# Side-chain changes in a minibinder against an SPX domain-containing protein

The binder covers a long, mostly helical surface of an SPX domain-containing protein from Endopterygota, where aromatic and aliphatic side chains lie among polar and charged ones. Every structure and binding outcome described here is computed rather than measured.

Target sequence: MKFAEHLSAHITPEWRKQYINYEEMKSLIYAAVEQIPCDDVDPDHLSRYFAKFDEQFFHYCDKELAKINTFYSEKLAEATRKSANLKSELSEVTNDPNSFPKKGILKNRNVSARKIQDLKLAFSEFYLSLILLQNYQNLNFTGFRKILKKHDKVVV

Starting binder, 87 residues: QRSRSDRILNKLLGGDDRTDEARRLMRLVDEYARFLAAWRRRRRRRRRAASSDDDDEDDEFDDEELEELFEELLEMLEDFDDEEEDQ

Structure prediction before any mutation:
């Protein structure tokens, strides 16, 4: 499977614009290959052509890197705060003797059970969010690795 | 140019602090997954052992199960935090 197809199939849709723009970067490389100066051009012209292309390409890389690292750092900080909040809420629930009704006493059962189910759901959602964040990093790293390899093959 | 490519890839992995926090959170994901799998196995065994009487609906989530789940989850999270400080 081509990486572009793999990326498109496995991104988190809500974060689509935050992933490496692999197709645009590939298009930059292929356009540069198609516009290589003619065979009878002097060697200094060819060298200047690739130097100019590299300046453009790595500028785009730096912008993509900043976008990706900023988003990852924001999501990582959010996850760290959520983890601490969930642990604190869990501690509150387990240390409160009213959280779990005694046998034969159903007072506040519907409220307590709903709060407990909401907390259980919150841990499940948090777990999923971490999986998605790991997938985000893996896809972006693989995408950069592949596009940089493609660039290095074109530019000697 | 290969040096520039290597520098980009190193920056994409983040700085040491961000990398360490990411690894810590991913280890937490693994701990939570193992915890939940073990909990589901124990709950399944308990329900099989308790199915000797079909007098009534047993759709209701057991309050003792919920309390045990949360106490064990809190213990796992505290153990995890202690181990990360030792790392």
């Amino acid at each position: 499977m081509k990486f572009a197809e793999h990326l498109s199939a496995h991104i988190t849709p809500e974060w689509r614009k935050q992933y490496i723009n692999y197709e645009e970067m590939k298009s930059l490389i292929y356009a540069a290959v198609e516009q290589i100066p003619c065979d009878d051009v002097d060697p200094d012209h060819l060298s200047r052509y690739f130097a100019k292309f590299d300046e453009q390409f790595f500028h785009y890389c730096d912008k993509e890197l900043a976008k990706i690292n900023t988003f990852y750092s924001e999501k990582l900080a959010e996850a760290t705060r959520k983890s601490a909040n969930l642990k604190s809420e869990l501690s509150e629930v387990t240390n409160d003797p009213n959280s779990f009704p005694k046998k034969g006493i159903l007072k506040n059962r519907n409220v307590s059970a709903r709060k407990i189910q909401d907390l259980k759901l919150a841990f499940s959602e948090f777990y999923l969010s971490l999986i998605l964040l790991q997938n985000y990093q893996n896809l972006n790293f693989t995408g950069f690795r592949k596009i940089l390899k493609k660039h290095d093959k074109v530019v000697v | 140019q290969r040096s520039r490519s290597d520098r980009i890839l190193n920056k994409l992995l983040g700085g040491d602090d961000r990398t360490d926090e990411a690894r810590r959170l991913m280890r937490l994901v693994d701990e939570y997954a193992r915890f939940l799998a073990a909990w589901r196995r124990r709950r399944r065994r308990r329900r099989r052992a308790a199915s000797s009487d079909d007098d009534d609906e047993d759709d209701e989530f057991d309050d003792e199960e919920l309390e045990e789940l949360f106490e064990e989850l809190l213990e796992m999270l505290e153990d995890f935090d202690d181990e990360e400080e030792d790392q």

Binder helix 1 lies against target Phe58, Phe141 and Phe144, helix 2 runs from target Leu76 to Tyr127, and helix 3 meets target Leu90, Phe100 and Ile116. Each variant changes the best design so far and is compared with it.

## Variant 1: Leu13Phe + Arg18Gln + Val29Ala

Leu13Phe + Arg18Gln + Val29Ala is predicted to make the binder hold the target better. In the loop after helix 1, Leu13 only grazes target Gln137, whereas Phe13 rests against target Ile68, Tyr72, Gln137 and Phe141 and makes a backbone hydrogen bond to target Asn69. On helix 2, Gln18 keeps the hydrogen bond to target Ser73 and adds target Leu76, while Ala29 still meets target Tyr127 and Leu130 but leaves Ile131.

The ring plausibly fills space that leucine leaves empty, although its contribution is not isolated. All three changes are carried forward.

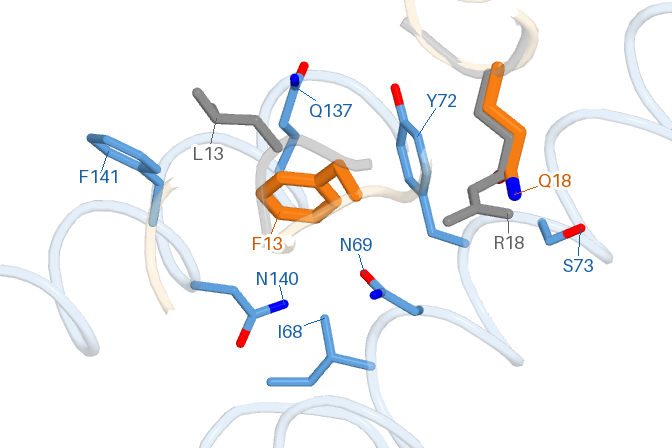
Leu13Phe and Arg18Gln, with the old binder overlaid on the new pose, old side chains in gray, new ones in orange, and target residues including Ile68, Tyr72, Ser73 and Phe141 in blue. The close-ups each come from a single predicted structure, whose polar contacts are dashed; only those that persist from model to model count as bonds in the text.

## Variant 2: Thr19Val + Glu21Ile + Phe35Tyr

If we introduce Thr19Val + Glu21Ile + Phe35Tyr, the prediction is tighter binding. All three lie on helix 2. Ile21 gives up the glutamate's hydrogen bond to target Thr80, and positions 19 and 35 have no lasting target contact before or after. These local contacts do not explain the gain, though elsewhere binder Phe13 reaches target Asn140 and binder Leu77 reaches target Leu86. These changes are also carried forward.

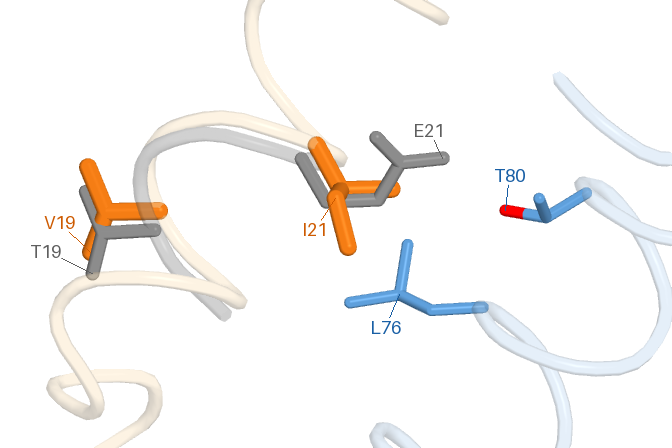
Glu21Ile and Thr19Val with target Leu76 and Thr80.

## Variant 3: Tyr32His + Arg40His + Asp55Leu

For predicted binding, Tyr32His + Arg40His + Asp55Leu is strongly detrimental. On helix 2, Tyr32 lies against target Phe123 and Tyr127, while His32 trades the latter for target Lys87 and Leu90. Binder His40 only brushes the target, and loop residue 55 makes no stable contact. The smaller, more polar ring at 32 may suit this aromatic patch poorly. The changes are dropped.

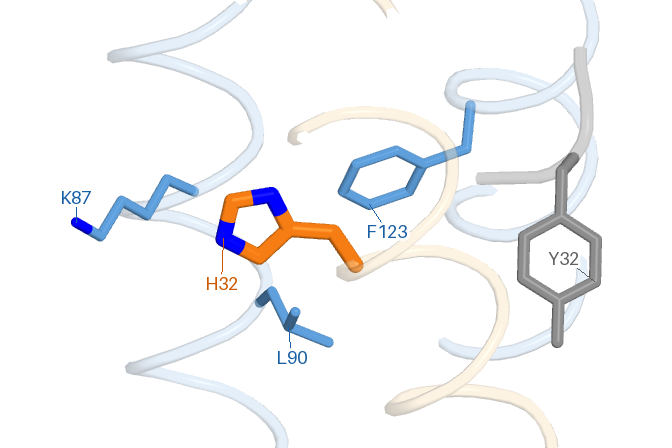
Tyr32His with target Lys87, Leu90 and Phe123, the old binder overlaid on the new pose.

## Variant 4: Leu25Tyr + Ala33Met + Phe70Glu

As far as modelled binding goes, Leu25Tyr + Ala33Met + Phe70Glu is highly detrimental. On helix 3, Glu70 retains target Leu90 and Val93 but loses the phenylalanine's contacts with target Phe100, Ile116, Leu119 and Lys120. On helix 2, Tyr25 gains contacts, including a hydrogen bond to target Thr80, and Met33 stays on target Tyr127. A charge in a nonpolar patch, or crowding along helix 2, could be responsible. None is kept.

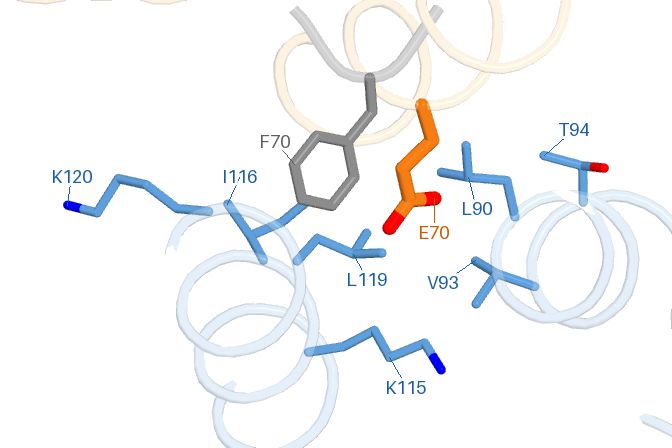
Phe70Glu with target Leu90, Val93, Ile116 and Leu119.

## Variant 5: Tyr32Arg + Asp63Glu + Glu67Ala

Tyr32Arg + Asp63Glu + Glu67Ala is expected to make the design bind far worse. Beforehand, binder Tyr32 meets the aromatic patch, Asp63 forms a salt bridge with target Arg109, and binder Glu67 touches target Phe100. The variant cannot be placed reliably, so its contacts are unknown, and it is discarded.

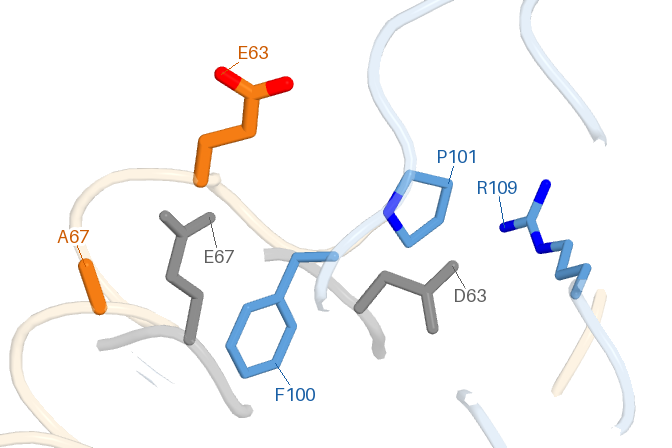
Asp63Glu and Glu67Ala with target Phe100, Pro101 and Arg109, the variant overlaid on the earlier pose.

## Variant 6: Leu28Lys + Phe61Leu + Glu78Gly

With Leu28Lys + Phe61Leu + Glu78Gly, we see looser predicted binding. Position 28 on helix 2 loses target Phe126, and loop position 61 loses target Lys120. Gly78, like the glutamate, only skims target Lys87. Lost packing may account for the decline, and glycine may also destabilize helix 3. The set is not retained.

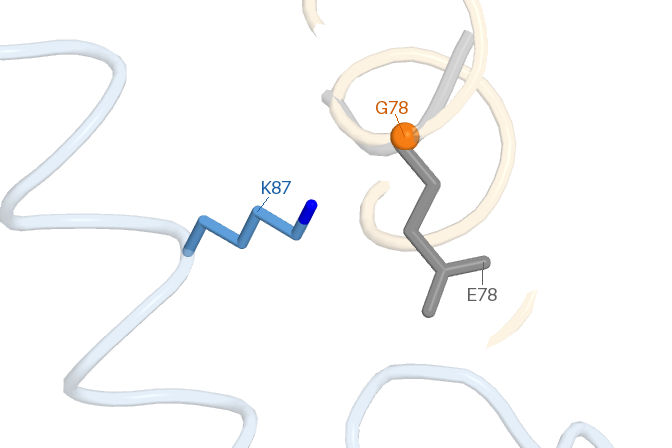
Glu78Gly with target Lys87.

## Variant 7: Leu9Ile + Leu73Asn + Asp81Glu

For binding to the target, Leu9Ile + Leu73Asn + Asp81Glu is computed to be very detrimental. Ile9 keeps the leucine's partners, but the binder shifts. On helix 3, position 73 exchanges packing against target Phe123 for a hydrogen bond to target Gln134, and position 81 loses its salt bridge with target Lys87. A polar residue at 73 may unseat this helix. The variant is set aside.

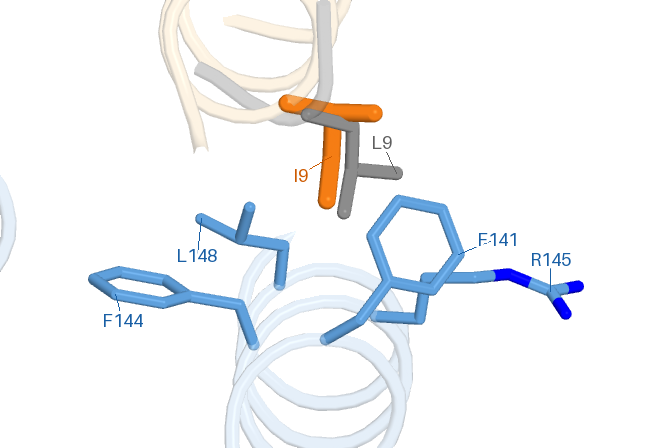
Leu9Ile with target Phe141, Phe144, Arg145 and Leu148.

## Variant 8: Ile8Ala + Leu25Asp + Leu66Met

As far as predicted binding goes, Ile8Ala + Leu25Asp + Leu66Met is severely detrimental. Before the changes, Ile8 sits among target Phe58, Cys61, Phe144 and Leu148, binder Leu25 meets target Leu130, and binder Leu66 meets target Ile116 and Lys120. No dependable complex emerges afterwards, so a cost from shrinking one nonpolar side chain and charging another is only an inference. The changes are dropped.

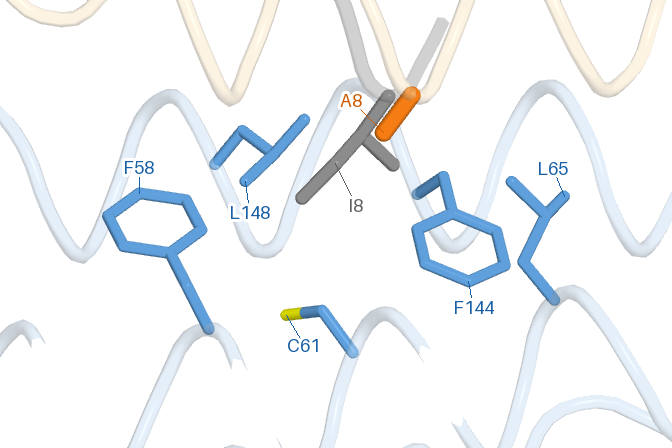
Ile8Ala with target Phe58, Cys61, Phe144 and Leu148.

## Variant 9: Ile21Met + Ala29Pro + Phe80His

Ile21Met + Ala29Pro + Phe80His makes the design bind much worse in the prediction. The binder moves, and position 29 leaves target Tyr127 and Leu130. Formerly peripheral, position 21 now meets target Tyr72, Leu133, Gln134 and Gln137, and position 80 meets target Tyr127. Proline lacks a backbone amide hydrogen and may distort helix 2. Nothing is carried forward.

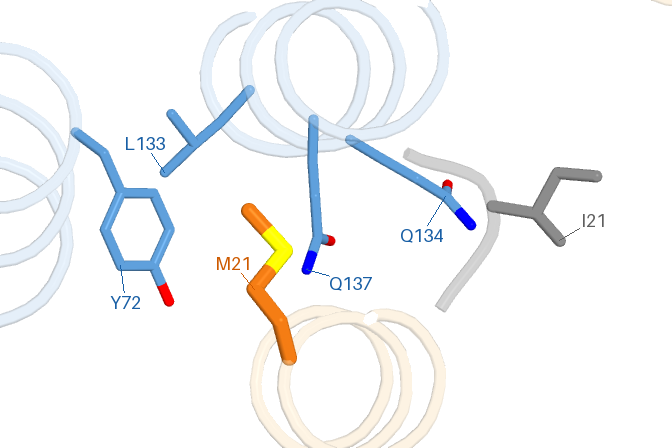
Ile21Met with target Tyr72, Leu133, Gln134 and Gln137, the old binder overlaid on the new pose.

## Variant 10: Ile8Val + Leu66Phe + Glu67Tyr

If we introduce Ile8Val + Leu66Phe + Glu67Tyr, computed binding stays about the same. Val8 remains in its nonpolar cluster, exchanging target Cys61 for Leu65. Binder Phe66 keeps target Ile116 and Lys120, while binder Tyr67 adds target Val111 and a hydrogen bond to the backbone of target Ser99. Preserved nonpolar character may explain the tolerance, but the added contacts bring no net gain, and the set is not adopted.

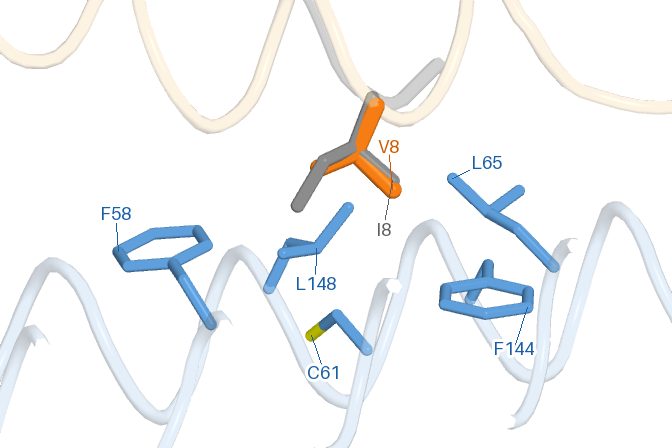
Ile8Val with target Phe58, Leu65, Phe144 and Leu148.

## Variant 11: Ala29Thr + Tyr32His + Leu73Ile

For modelled binding, Ala29Thr + Tyr32His + Leu73Ile is strongly detrimental. In a shifted pose, Thr29 loses target Leu130, and binder His32 hydrogen-bonds to target Ser83 and Tyr127 in place of packing against the latter. Binder Ile73 stays on target Phe123. Together with variant 3, this suggests a preference for tyrosine at 32, though neither isolates it. The variant is discarded.

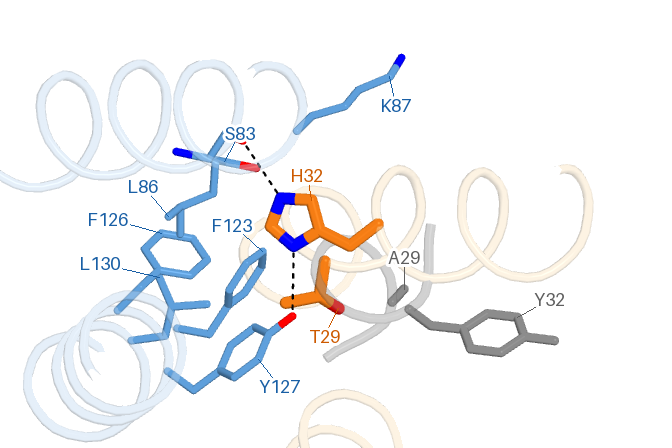
Tyr32His and Ala29Thr with target Ser83, Phe123, Tyr127 and Leu130, the old binder overlaid on the new pose.

## Variant 12: Gln1Met + Leu12Thr + Leu74Gln

Where binding is concerned, Gln1Met + Leu12Thr + Leu74Gln is predicted to be very detrimental. In the loop, Thr12 keeps target Leu65 and Phe141 but loses Ile68 and Phe144. On helix 3, Gln74 swaps contact with target Ser91 for a hydrogen bond to target Thr94, while position 1 loses only marginal contacts. Short, polar threonine probably underfills the leucine's site. None is kept.

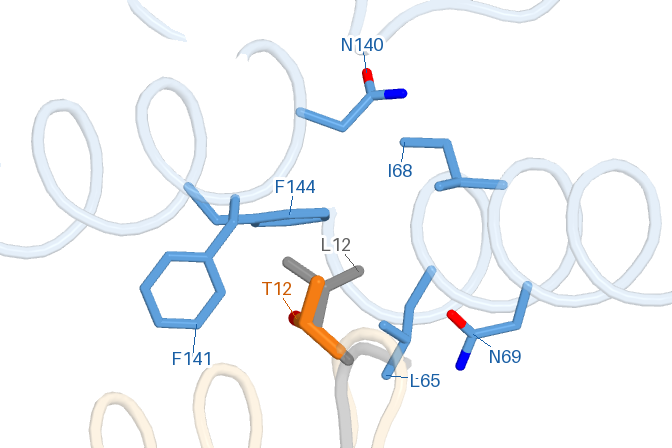
Leu12Thr with target Leu65, Ile68, Phe141 and Phe144.

## Variant 13: Arg2Met + Glu67Ala + Phe70Ala

Arg2Met + Glu67Ala + Phe70Ala is predicted to make little difference to binding. Met2 loses a glancing contact with target Asp152, and binder Ala67 still touches target Phe100. Binder Ala70 gives up the ring's extensive packing and only grazes target Leu90, Thr94 and Ile116. The contacts do not explain this tolerance, which suggests that variant 4 suffers from its charge or its other changes more than from losing the ring. The best design so far stands.

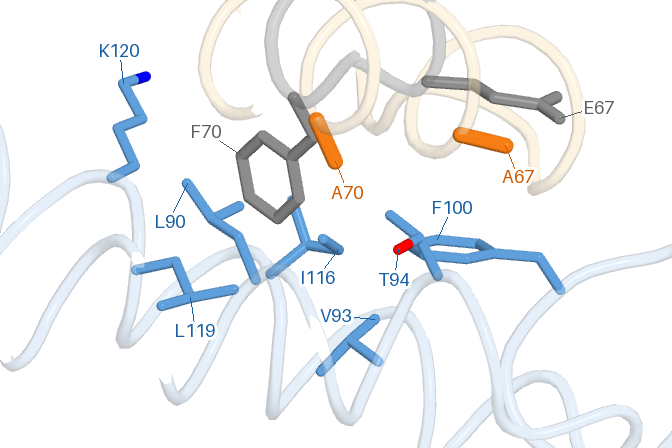
Phe70Ala and Glu67Ala with target Leu90, Phe100 and Ile116.

## Variant 14: Ala29Ile + Asp53Glu + Asp81Ala

On introducing Ala29Ile + Asp53Glu + Asp81Ala, we see much looser modelled binding. The binder is displaced: position 29 loses target Tyr127 and Leu130, and position 81 loses its salt bridge with target Lys87. Loop position 53 remains without stable contact. Added bulk at 29 and the missing charge at 81 are both plausible causes. The changes are dropped.

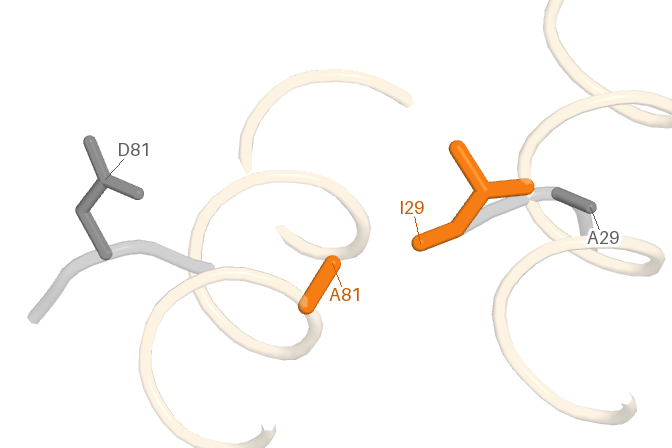
Ala29Ile and Asp81Ala, the old binder overlaid on the new pose, with no target residue drawn.

## Variant 15: Leu12Thr + Phe70Tyr + Asp81Glu

For expected binding, Leu12Thr + Phe70Tyr + Asp81Glu is highly detrimental. Thr12 again loses target Ile68 and Phe144. Binder Tyr70 hydrogen-bonds to the backbone of target Ile116 but leaves target Val93, Phe100 and Lys120, and binder Glu81 preserves the salt bridge. The parallel with variant 12 points to Thr12 without proving it. The set is not retained.

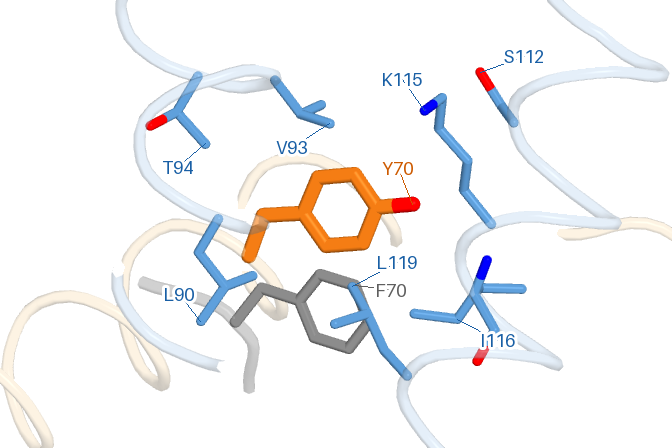
Phe70Tyr with target Leu90, Val93, Ile116 and Leu119.

## Leu13Phe + Arg18Gln + Thr19Val + Glu21Ile + Val29Ala + Phe35Tyr

The overall best design is variant 2, which includes the changes of variant 1. It is predicted to bind far better than the starting binder, and its interface is modelled with confidence.

Final sequence: QRSRSDRILNKLFGGDDQVDIARRLMRLADEYARYLAAWRRRRRRRRRAASSDDDDEDDEFDDEELEELFEELLEMLEDFDDEEEDQ

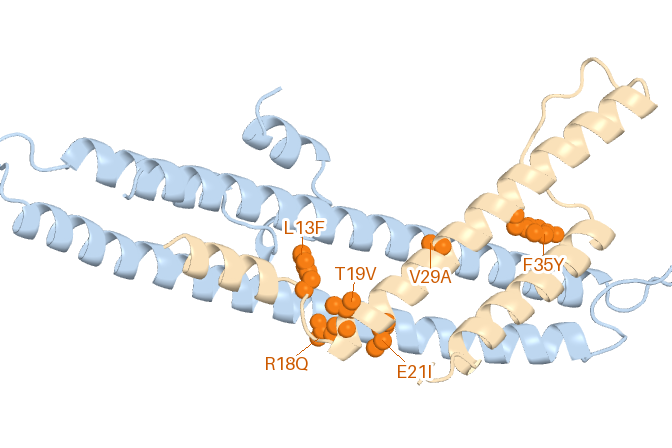
The final complex, with the target in pale blue, the binder in pale orange and side chains that differ from the start as orange spheres.

## What the predictions favor

Because changes come in groups, preferences at single positions are inferences. Around target Phe141 and Phe144, the predictions favor nonpolar binder residues: isoleucine or valine at 8, leucine at 9 and 12, and phenylalanine at 13. Across target Phe123, Phe126, Tyr127 and Leu130, they favor binder leucines at 25, 28 and 73, a small alanine at 29 and tyrosine at 32. Binder Asp81 supplies a charge partner for target Lys87, while positions 66, 67 and 70 accept some uncharged replacements.

The predictions argue against polar or charged residues at binder positions 12, 25, 28 and 73, proline or branched side chains at 29, histidine or arginine at 32, and possibly glutamate at 70. Variants that gain hydrogen bonds while giving up this central nonpolar packing are consistently predicted to bind worse.